Student: The target is putative 2'-deoxynucleoside 5'-phosphate N-hydrolase 1 from Chromadorea.

Target sequence: VFILLLGMRIYFCGSIRAGRSDANLYKEIIAKLSGYGEVLTEHIGLDEPWNAPHLCAFASGQGSIDKDKCIFETDMNWLHSSNVVVAECTVPSLGVGFELGVAWKLDLPTLVLYRPADAHVSGLSALIRGAPSKKWHIVDYKGINDLDEYFTSFFTQYAPKK

Starting minibinder: SELVEELRQELKELLAIAKKKAKTPKALAKLRLSAKNYMKMYFPGKKMSKKQEKDFDVDEFFN

Co-folded model of the target and the binder:
């Protein structure tokens, strides 16, 4: 168990089908986020996220538990227990979209990260970019070095006040 | 001010506890990152050098 000066529970969303360069980007984002609290979904940064240890425990020797049901229940439990959501949305993902829909319904502070220069020409979905809420923050950025100030601003706004 | 001193003392106490429990380079790196983020959030007018970010020391930073 890590000892943290900042105790946020962070749900990070990213496409598990991201290319090699985005997988490295996710690792870097997760590393930065880990300085604000516990990233519940650290496995998104792995080379093979579908082999995450929590999934392997359910898949081997536990009877006939549906792996998809286990994934859903685990991720929804984490999302419900999180303080904030951070999502990288440049690579389209139905899973990330679903998670963001739940996050919006739960009224969770949400930071959406998007790289227009690297994205499909159709852009970020209006259902994500246009969601109404003071807690819903869309950031168009170019690369990892741009994120530090956005993270400082976001976490300053939602961390427990002194 | 009194708030600044309370935050400084809180940071020192948490870092002392965390240093005793941070047995690996990875855990220590995470602690340093957390301290840097804490400082940027609660002491926005103070800047840290790259050396301070790497080998953060609360007393050195505030003195």
């Amino acid at each position: 168990v890590f000892i943290l000066l900042l105790g946020m529970r962070i749900y990070f969303c990213g496409s598990i089908r991201a290319g090699r360069s985005d997988a490295n980007l996710y690792k870097e984002i997760i590393a930065k986020l880990s300085g604000y609290g516990e990233v519940l979904t650290e496995h998104i940064g792995l080379d093979e996220p579908w082999n995450a240890p929590h999934l392997c425990a359910f898949a081997s020797g536990q009877g006939s538990i549906d792996k998809d049901k286990c994934i859903f229940e685990t991720d929804m439990n984490w999302l419900h227990s999180s303080n904030v959501v951070v999502a990288e949305c440049t690579v389209p993902s139905l899973g990330v979209g679903f998670e963001l829909g739940v996050a919006w319904k739960l009224d969770l502070p949400t930071l959406v990260l998007y790289r227009p220069a690297d994205a499909h020409v159709s852009g970020l979905s209006a259902l994500i970019r246009g969601a109404p809420s003071k807690k819903w923050h869309i950031v168009d950025y170019k690369g990892i070095n741009d994120l530090d100030e956005y993270f400082t601003s976001f976490f300053t706004q939602y961390a427990p006040k002194k | 001010s009194e708030l600044v001193e309370e935050l400084r003392q809180e940071l020192k106490e948490l870092l002392a506890i965390a240093k005793k429990k941070a047995k690996t380079p990875k855990a220590l790196a995470k602690l340093r990152l957390s301290a840097k983020n804490y400082m940027k959030m609660y002491f926005p007018g103070k800047k840290m050098s790259k050396k301070q970010e790497k080998d953060f020391d609360v007393d050195e930073f505030f003195n």

Tutor: Every structure and binding effect described here is predicted by computation, not measured.

Student: What does E10D/K30F do to the starting binder?

Tutor: It makes a far poorer predicted binder. In the start, Glu10 on binder helix 1 forms a salt bridge with target Lys162, while Lys30 on helix 2 rests against target Leu4 and Ser34. The variant has no reliable pose. Aspartate's shorter reach or phenylalanine's uncharged bulk could be responsible.

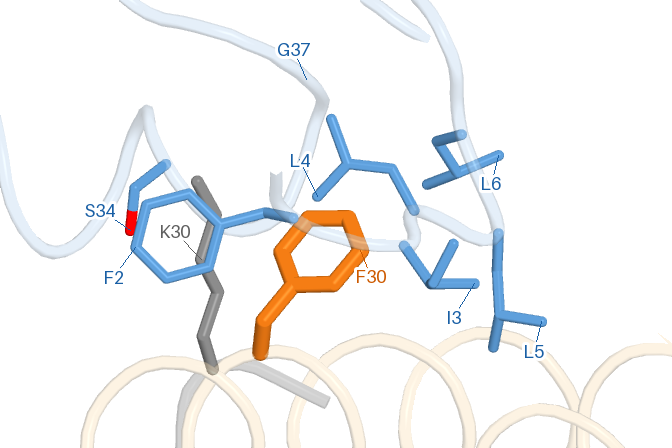
K30F laid onto the earlier pose, with the old side chain gray, the new one orange and target residues, including Leu4 and Ser34, blue. Only one of the repeated predictions is pictured each time, with dashes for its possible hydrogen bonds; the text counts only contacts that most of the models share.

Student: What about A18L/K30G?

Tutor: This is also a much poorer predicted binder than the start. Ala18 on binder helix 1 originally touches target Ile3. Leucine may crowd that spot, and glycine removes the binder's Lys30 side chain, but without a dependable pose neither explanation can be checked.

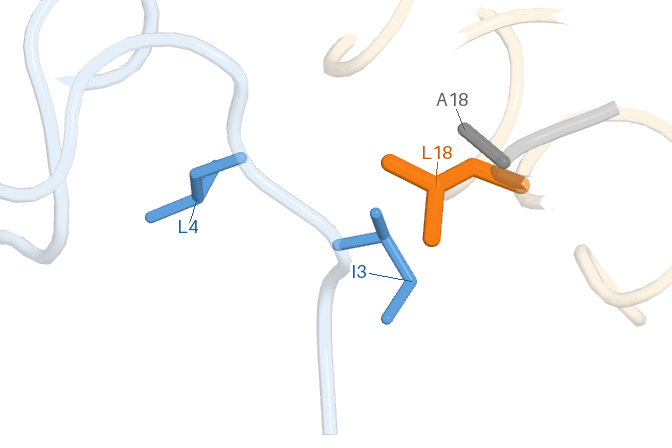
A18L laid onto the earlier pose, beside target Ile3 and Leu4.

Student: And L14G?

Tutor: That gives a better predicted binder, now the best design so far. Leu14 on binder helix 1 lies against target Leu5, whereas glycine only grazes target Phe2 and Ile3. Meanwhile, binder Leu31, Ser34 and Ala35 gain contacts with target Leu6, Gly35 and Phe2, respectively. Glycine usually destabilizes a helix, but removing bulk here may let helix 2 settle against the target.

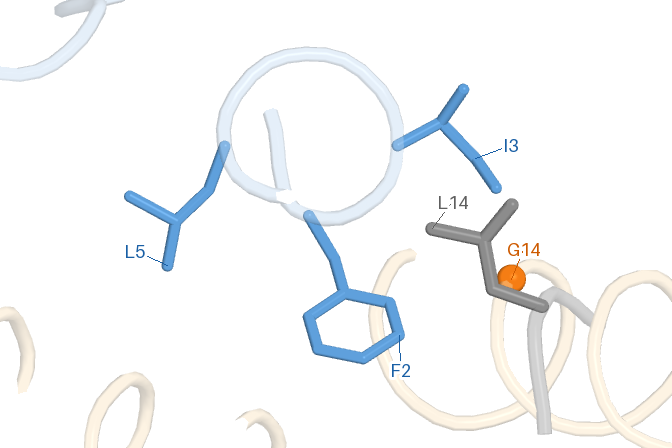
L14G with target Phe2, Ile3 and Leu5.

Student: With L14G carried forward, how does M41V fare?

Tutor: The design is a far poorer predicted binder. Met41 on binder helix 2 reaches a hydrophobic patch of target Leu5, Tyr36 and Phe155. With valine, no convincing complex emerges. A short, branched side chain probably cannot fill the space that flexible methionine does.

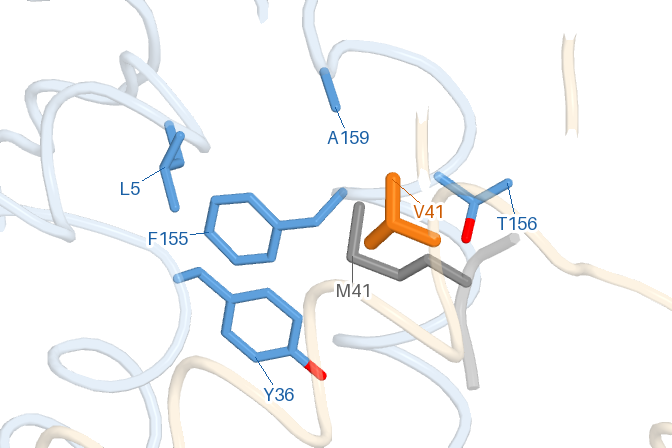
M41V with target Leu5, Tyr36 and Phe155.

Student: What happens with K30N/Y38V?

Tutor: The pair yields a much poorer predicted binder, whose placement is uncertain. Beforehand, binder Lys30 touches target Ser34 and forms a salt bridge with target Glu38, while Tyr38 on binder helix 2 covers target Val1, Phe2 and Leu5. Asparagine gives up the charge and valine the broad ring, and either loss might matter.

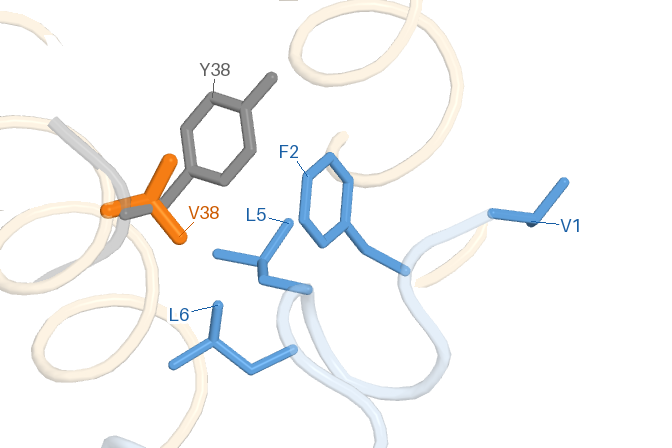
Y38V with target Val1, Phe2, Leu5 and Leu6.

Student: How about L15V/Y38F?

Tutor: It is a better predicted binder and becomes the best design so far. Val15 on binder helix 1 keeps leucine's contact with target Phe2, and binder Phe38 keeps tyrosine's with target Val1, Phe2 and Leu5. Binder Ile17 also gains contact with target Ile3. A smaller side chain and a ring without a hydroxyl may fit this nonpolar stretch more comfortably, though neither edit can be credited alone.

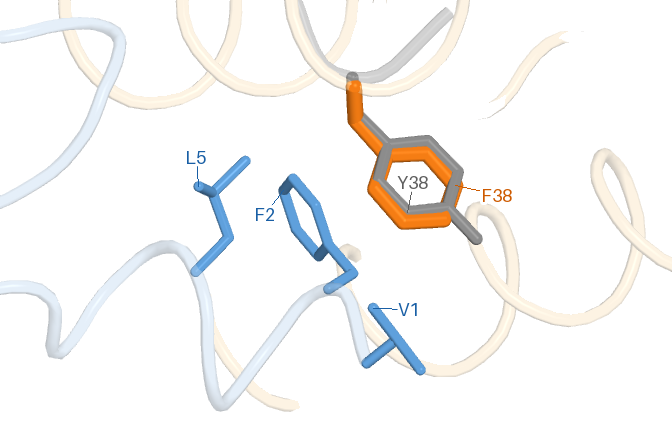
Y38F with target Val1, Phe2 and Leu5.

Student: Keeping those edits, what does L33M/Y42I do?

Tutor: The result is a far poorer predicted binder. On binder helix 2, Met33 touches target Gly35 just as leucine does. Binder Tyr42, however, contacts target Val1 and Lys162 and hydrogen-bonds to the backbone of target Pro160, while isoleucine finds no lasting partner. Binder Met41 also loses target Phe155. That points toward position 42, without isolating it.

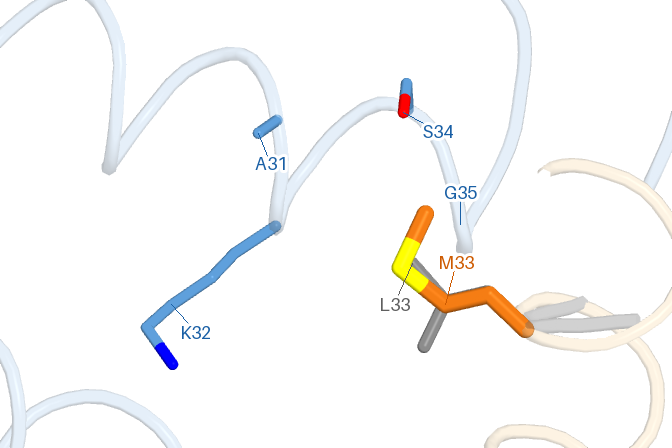
L33M with target Lys32, Ser34 and Gly35.

Student: And E10K by itself?

Tutor: It produces a much poorer predicted binder. Binder Glu10 touches target Val1, hydrogen-bonds to its backbone and pairs with target Lys162. Lysine holds no stable contact, plausibly because its positive charge is repelled there. Binder Phe38 also loses target Leu5, and binder Tyr42 loses its hydrogen bond to target Pro160.

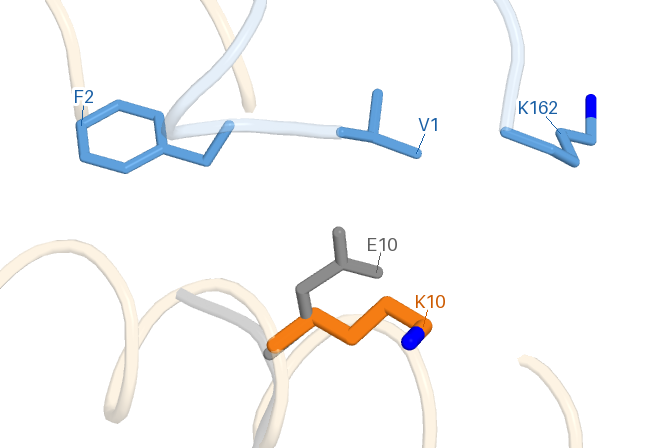
E10K with target Val1, Phe2 and Lys162.

Student: What comes of S34G/F38Y?

Tutor: This design is a poorer predicted binder. Ser34 on binder helix 2 sits against target Phe2 and Gly35 and hydrogen-bonds to the latter's backbone; glycine merely brushes them. Binder Tyr38 keeps phenylalanine's partners, but binder Glu10 loses its bond to target Val1. Losing serine's hydroxyl is a plausible cost, although restoring tyrosine may contribute.

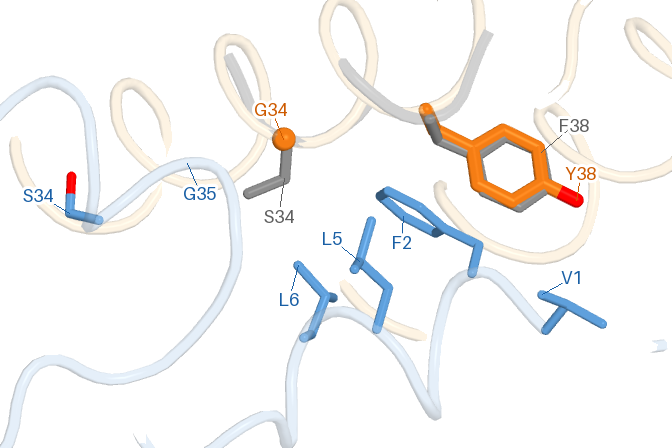
S34G/F38Y with target Val1, Phe2, Leu5 and Gly35.

Student: What about K30I?

Tutor: That single edit makes a far poorer predicted binder, with no trustworthy pose. In the best design so far, Lys30 leans on target Ser34, a contact that hardly explains so large an effect. Lysine's flexibility and charge may both count, given its salt bridge to target Glu38 in an earlier design.

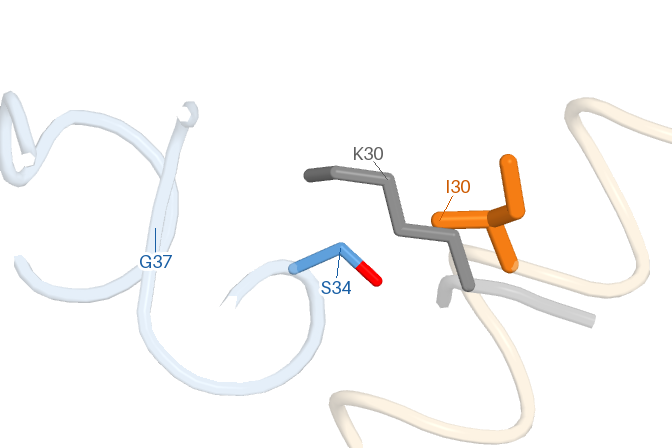
K30I laid onto the earlier pose, beside target Ser34 and Gly37.

Student: How does S34N/E60K compare?

Tutor: It is a much poorer predicted binder. Binder Asn34 still touches target Phe2 and Gly35 and adds target Leu6, and binder Asn37 gains packing against target Gly35. Yet serine's hydrogen bond to that glycine is gone, so its geometry may matter more than extra contact. Position 60, on binder helix 4, has no steady partner either way, though its charge reversal could act indirectly.

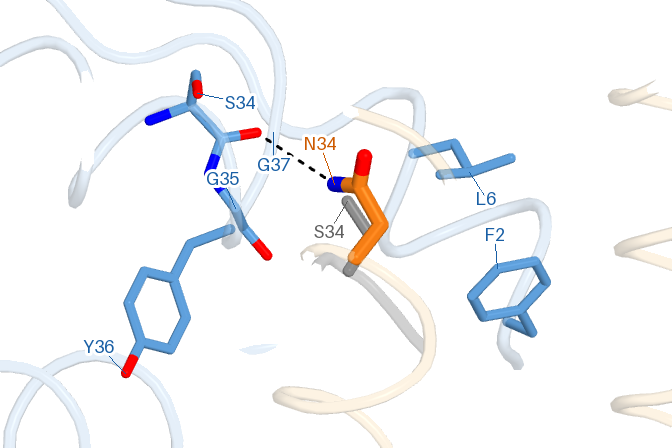
S34N with target Phe2, Leu6 and Gly35.

Student: And A35R?

Tutor: Arginine there gives a far poorer predicted binder. Ala35 on binder helix 2 lies against target Phe2, and the variant cannot be placed reliably. A spot that suits a methyl group probably has little room for a long, charged side chain.

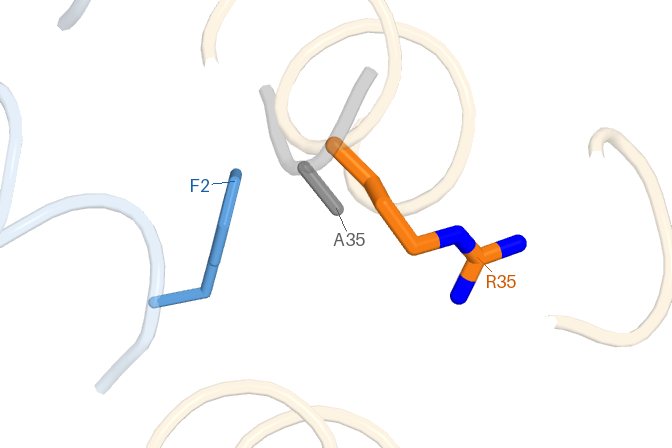
A35R with target Phe2.

Student: What does G14E/K46F do?

Tutor: Together they make a much poorer predicted binder. Where binder Gly14 only skims target Phe2 and Ile3, glutamate packs against both and hydrogen-bonds to the Phe2 backbone. Binder Leu7 and Met41 gain contacts too, but binder Ile17, Lys30 and Leu31 lose target Ile3, Ser34 and Leu6, respectively. Bulk at position 14 may shift how the helices sit. Position 46, on binder helix 2, makes no lasting target contact before or after, but its edit cannot be ruled out.

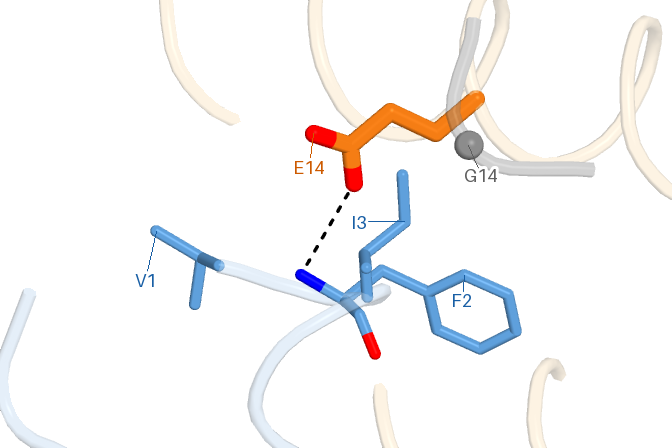
G14E with target Val1, Phe2 and Ile3.

Student: What happens with P44L?

Tutor: We get a better predicted binder, which takes over as the best design so far. Pro44 on binder helix 2 has no stable target contact, whereas leucine reaches Thr152, Ser153 and Thr156 on a target helix. Binder Met41 gains target Thr156, and binder Glu10 adds a hydrogen bond to the backbone of target Phe2, although binder Tyr42 lets go of target Val1 and Pro160. Leucine probably helps by extending the packed surface, since even threonine offers a methyl group. Replacing proline may also relax the backbone.

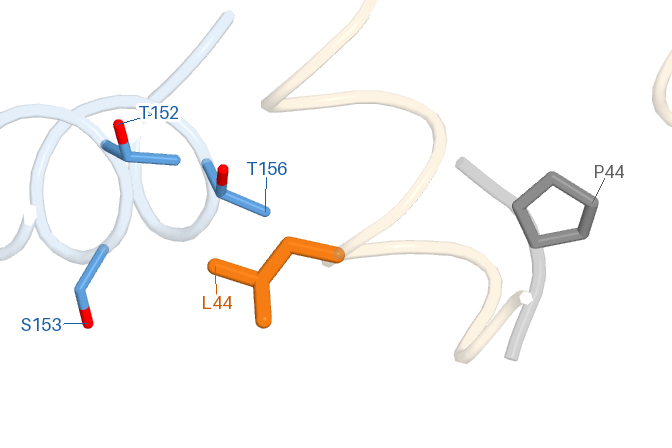
P44L with target Thr152, Ser153 and Thr156, the old binder laid onto the new pose.

Student: With P44L included, how does L31K/A35L fare?

Tutor: It is a far poorer predicted binder and lacks a credible pose. Before the edits, Leu31 on binder helix 2 contacts target Phe2 and Leu6, and binder Ala35 also meets Phe2. Lysine brings charge to a greasy patch, while leucine may be too large at position 35, as arginine seems to be.

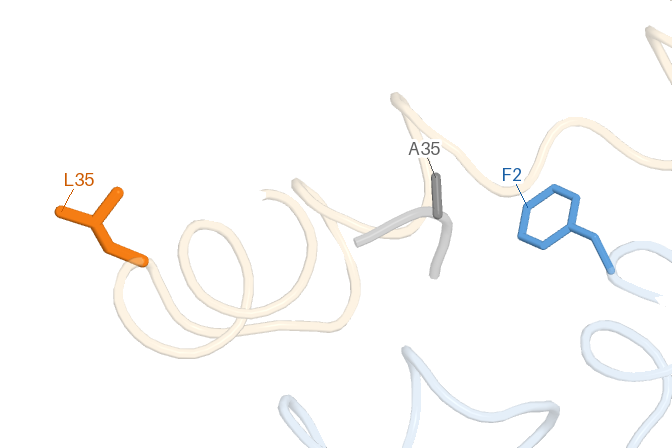
A35L laid onto the earlier pose, beside target Phe2.

Student: And E10L/L11S?

Tutor: Again the design is a much poorer predicted binder, with no settled placement. Binder Glu10 hydrogen-bonds to the backbone of target Val1 and Phe2, which leucine's side chain cannot do. Its neighbor Leu11 rests on target Phe2, where serine would offer little nonpolar surface. Either change could explain the drop.

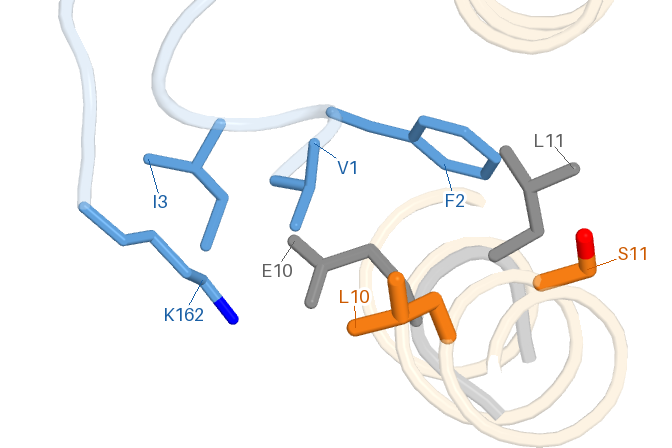
E10L/L11S with target Val1, Phe2, Ile3 and Lys162.

Student: What about G45E?

Tutor: It is a comparable predicted binder, so the edit is not carried forward. Gly45 on binder helix 2 lightly brushes target Thr156, while glutamate forms a salt bridge with target Lys161. That attraction may only repay the cost of shedding water or losing glycine's flexibility.

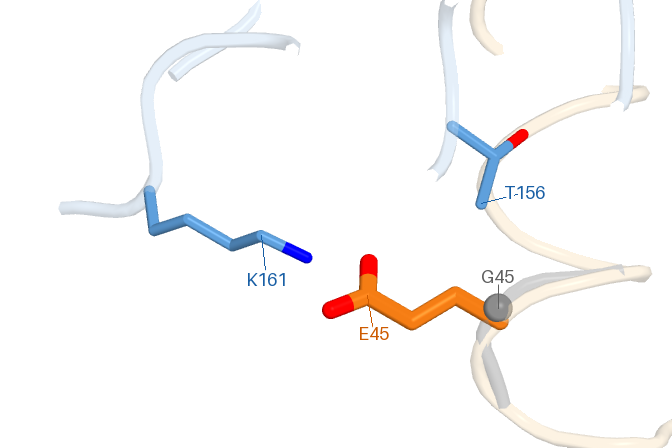
G45E with target Thr156 and Lys161.

Student: Which design is best overall?

Tutor: The one carrying L14G/L15V/Y38F/P44L. It is a far better predicted binder than the start, and its interface is modelled with confidence.

Final sequence: SELVEELRQELKEGVAIAKKKAKTPKALAKLRLSAKNFMKMYFLGKKMSKKQEKDFDVDEFFN

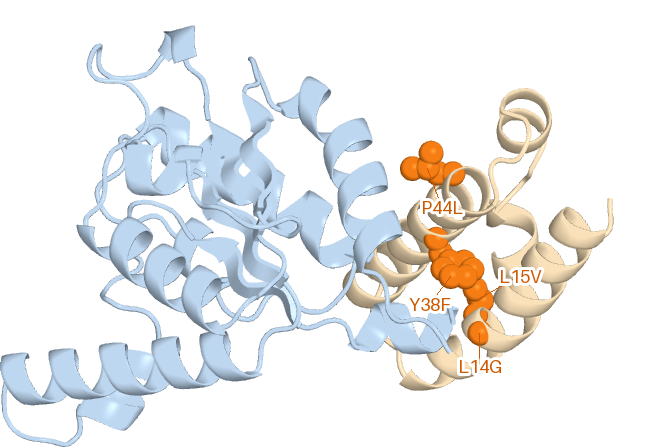
The whole final complex, with the target pale blue, the binder pale orange and side chains that differ from the start as orange spheres.

Student: So what does this target want from a binder?

Tutor: The predictions favor a nonpolar cradle around target Phe2, built from binder Leu11, Val15, Leu31, Ala35 and Phe38, with binder Ile17 against target Ile3. Small residues suit binder positions 14 and 35. Farther along, they favor a long, flexible Met41 against target Leu5, Tyr36 and Phe155, and Leu44 against the target helix bearing Thr152 and Thr156.

They also favor well-placed polar groups. Binder Glu10 bonds to the backbone of target Val1 and Phe2, binder Ser34 and Asn37 bond to the backbone of target Gly35, and binder Lys30 pairs with target Glu38.

Single edits argue against lysine at binder position 10, isoleucine at 30, arginine at 35 and valine at 41. Paired edits suggest, less firmly, keeping the binder's Ser34 and Tyr42. Above all, avoid judging an edit by its own new contacts, because the predictions appear to reward how the whole interface fits.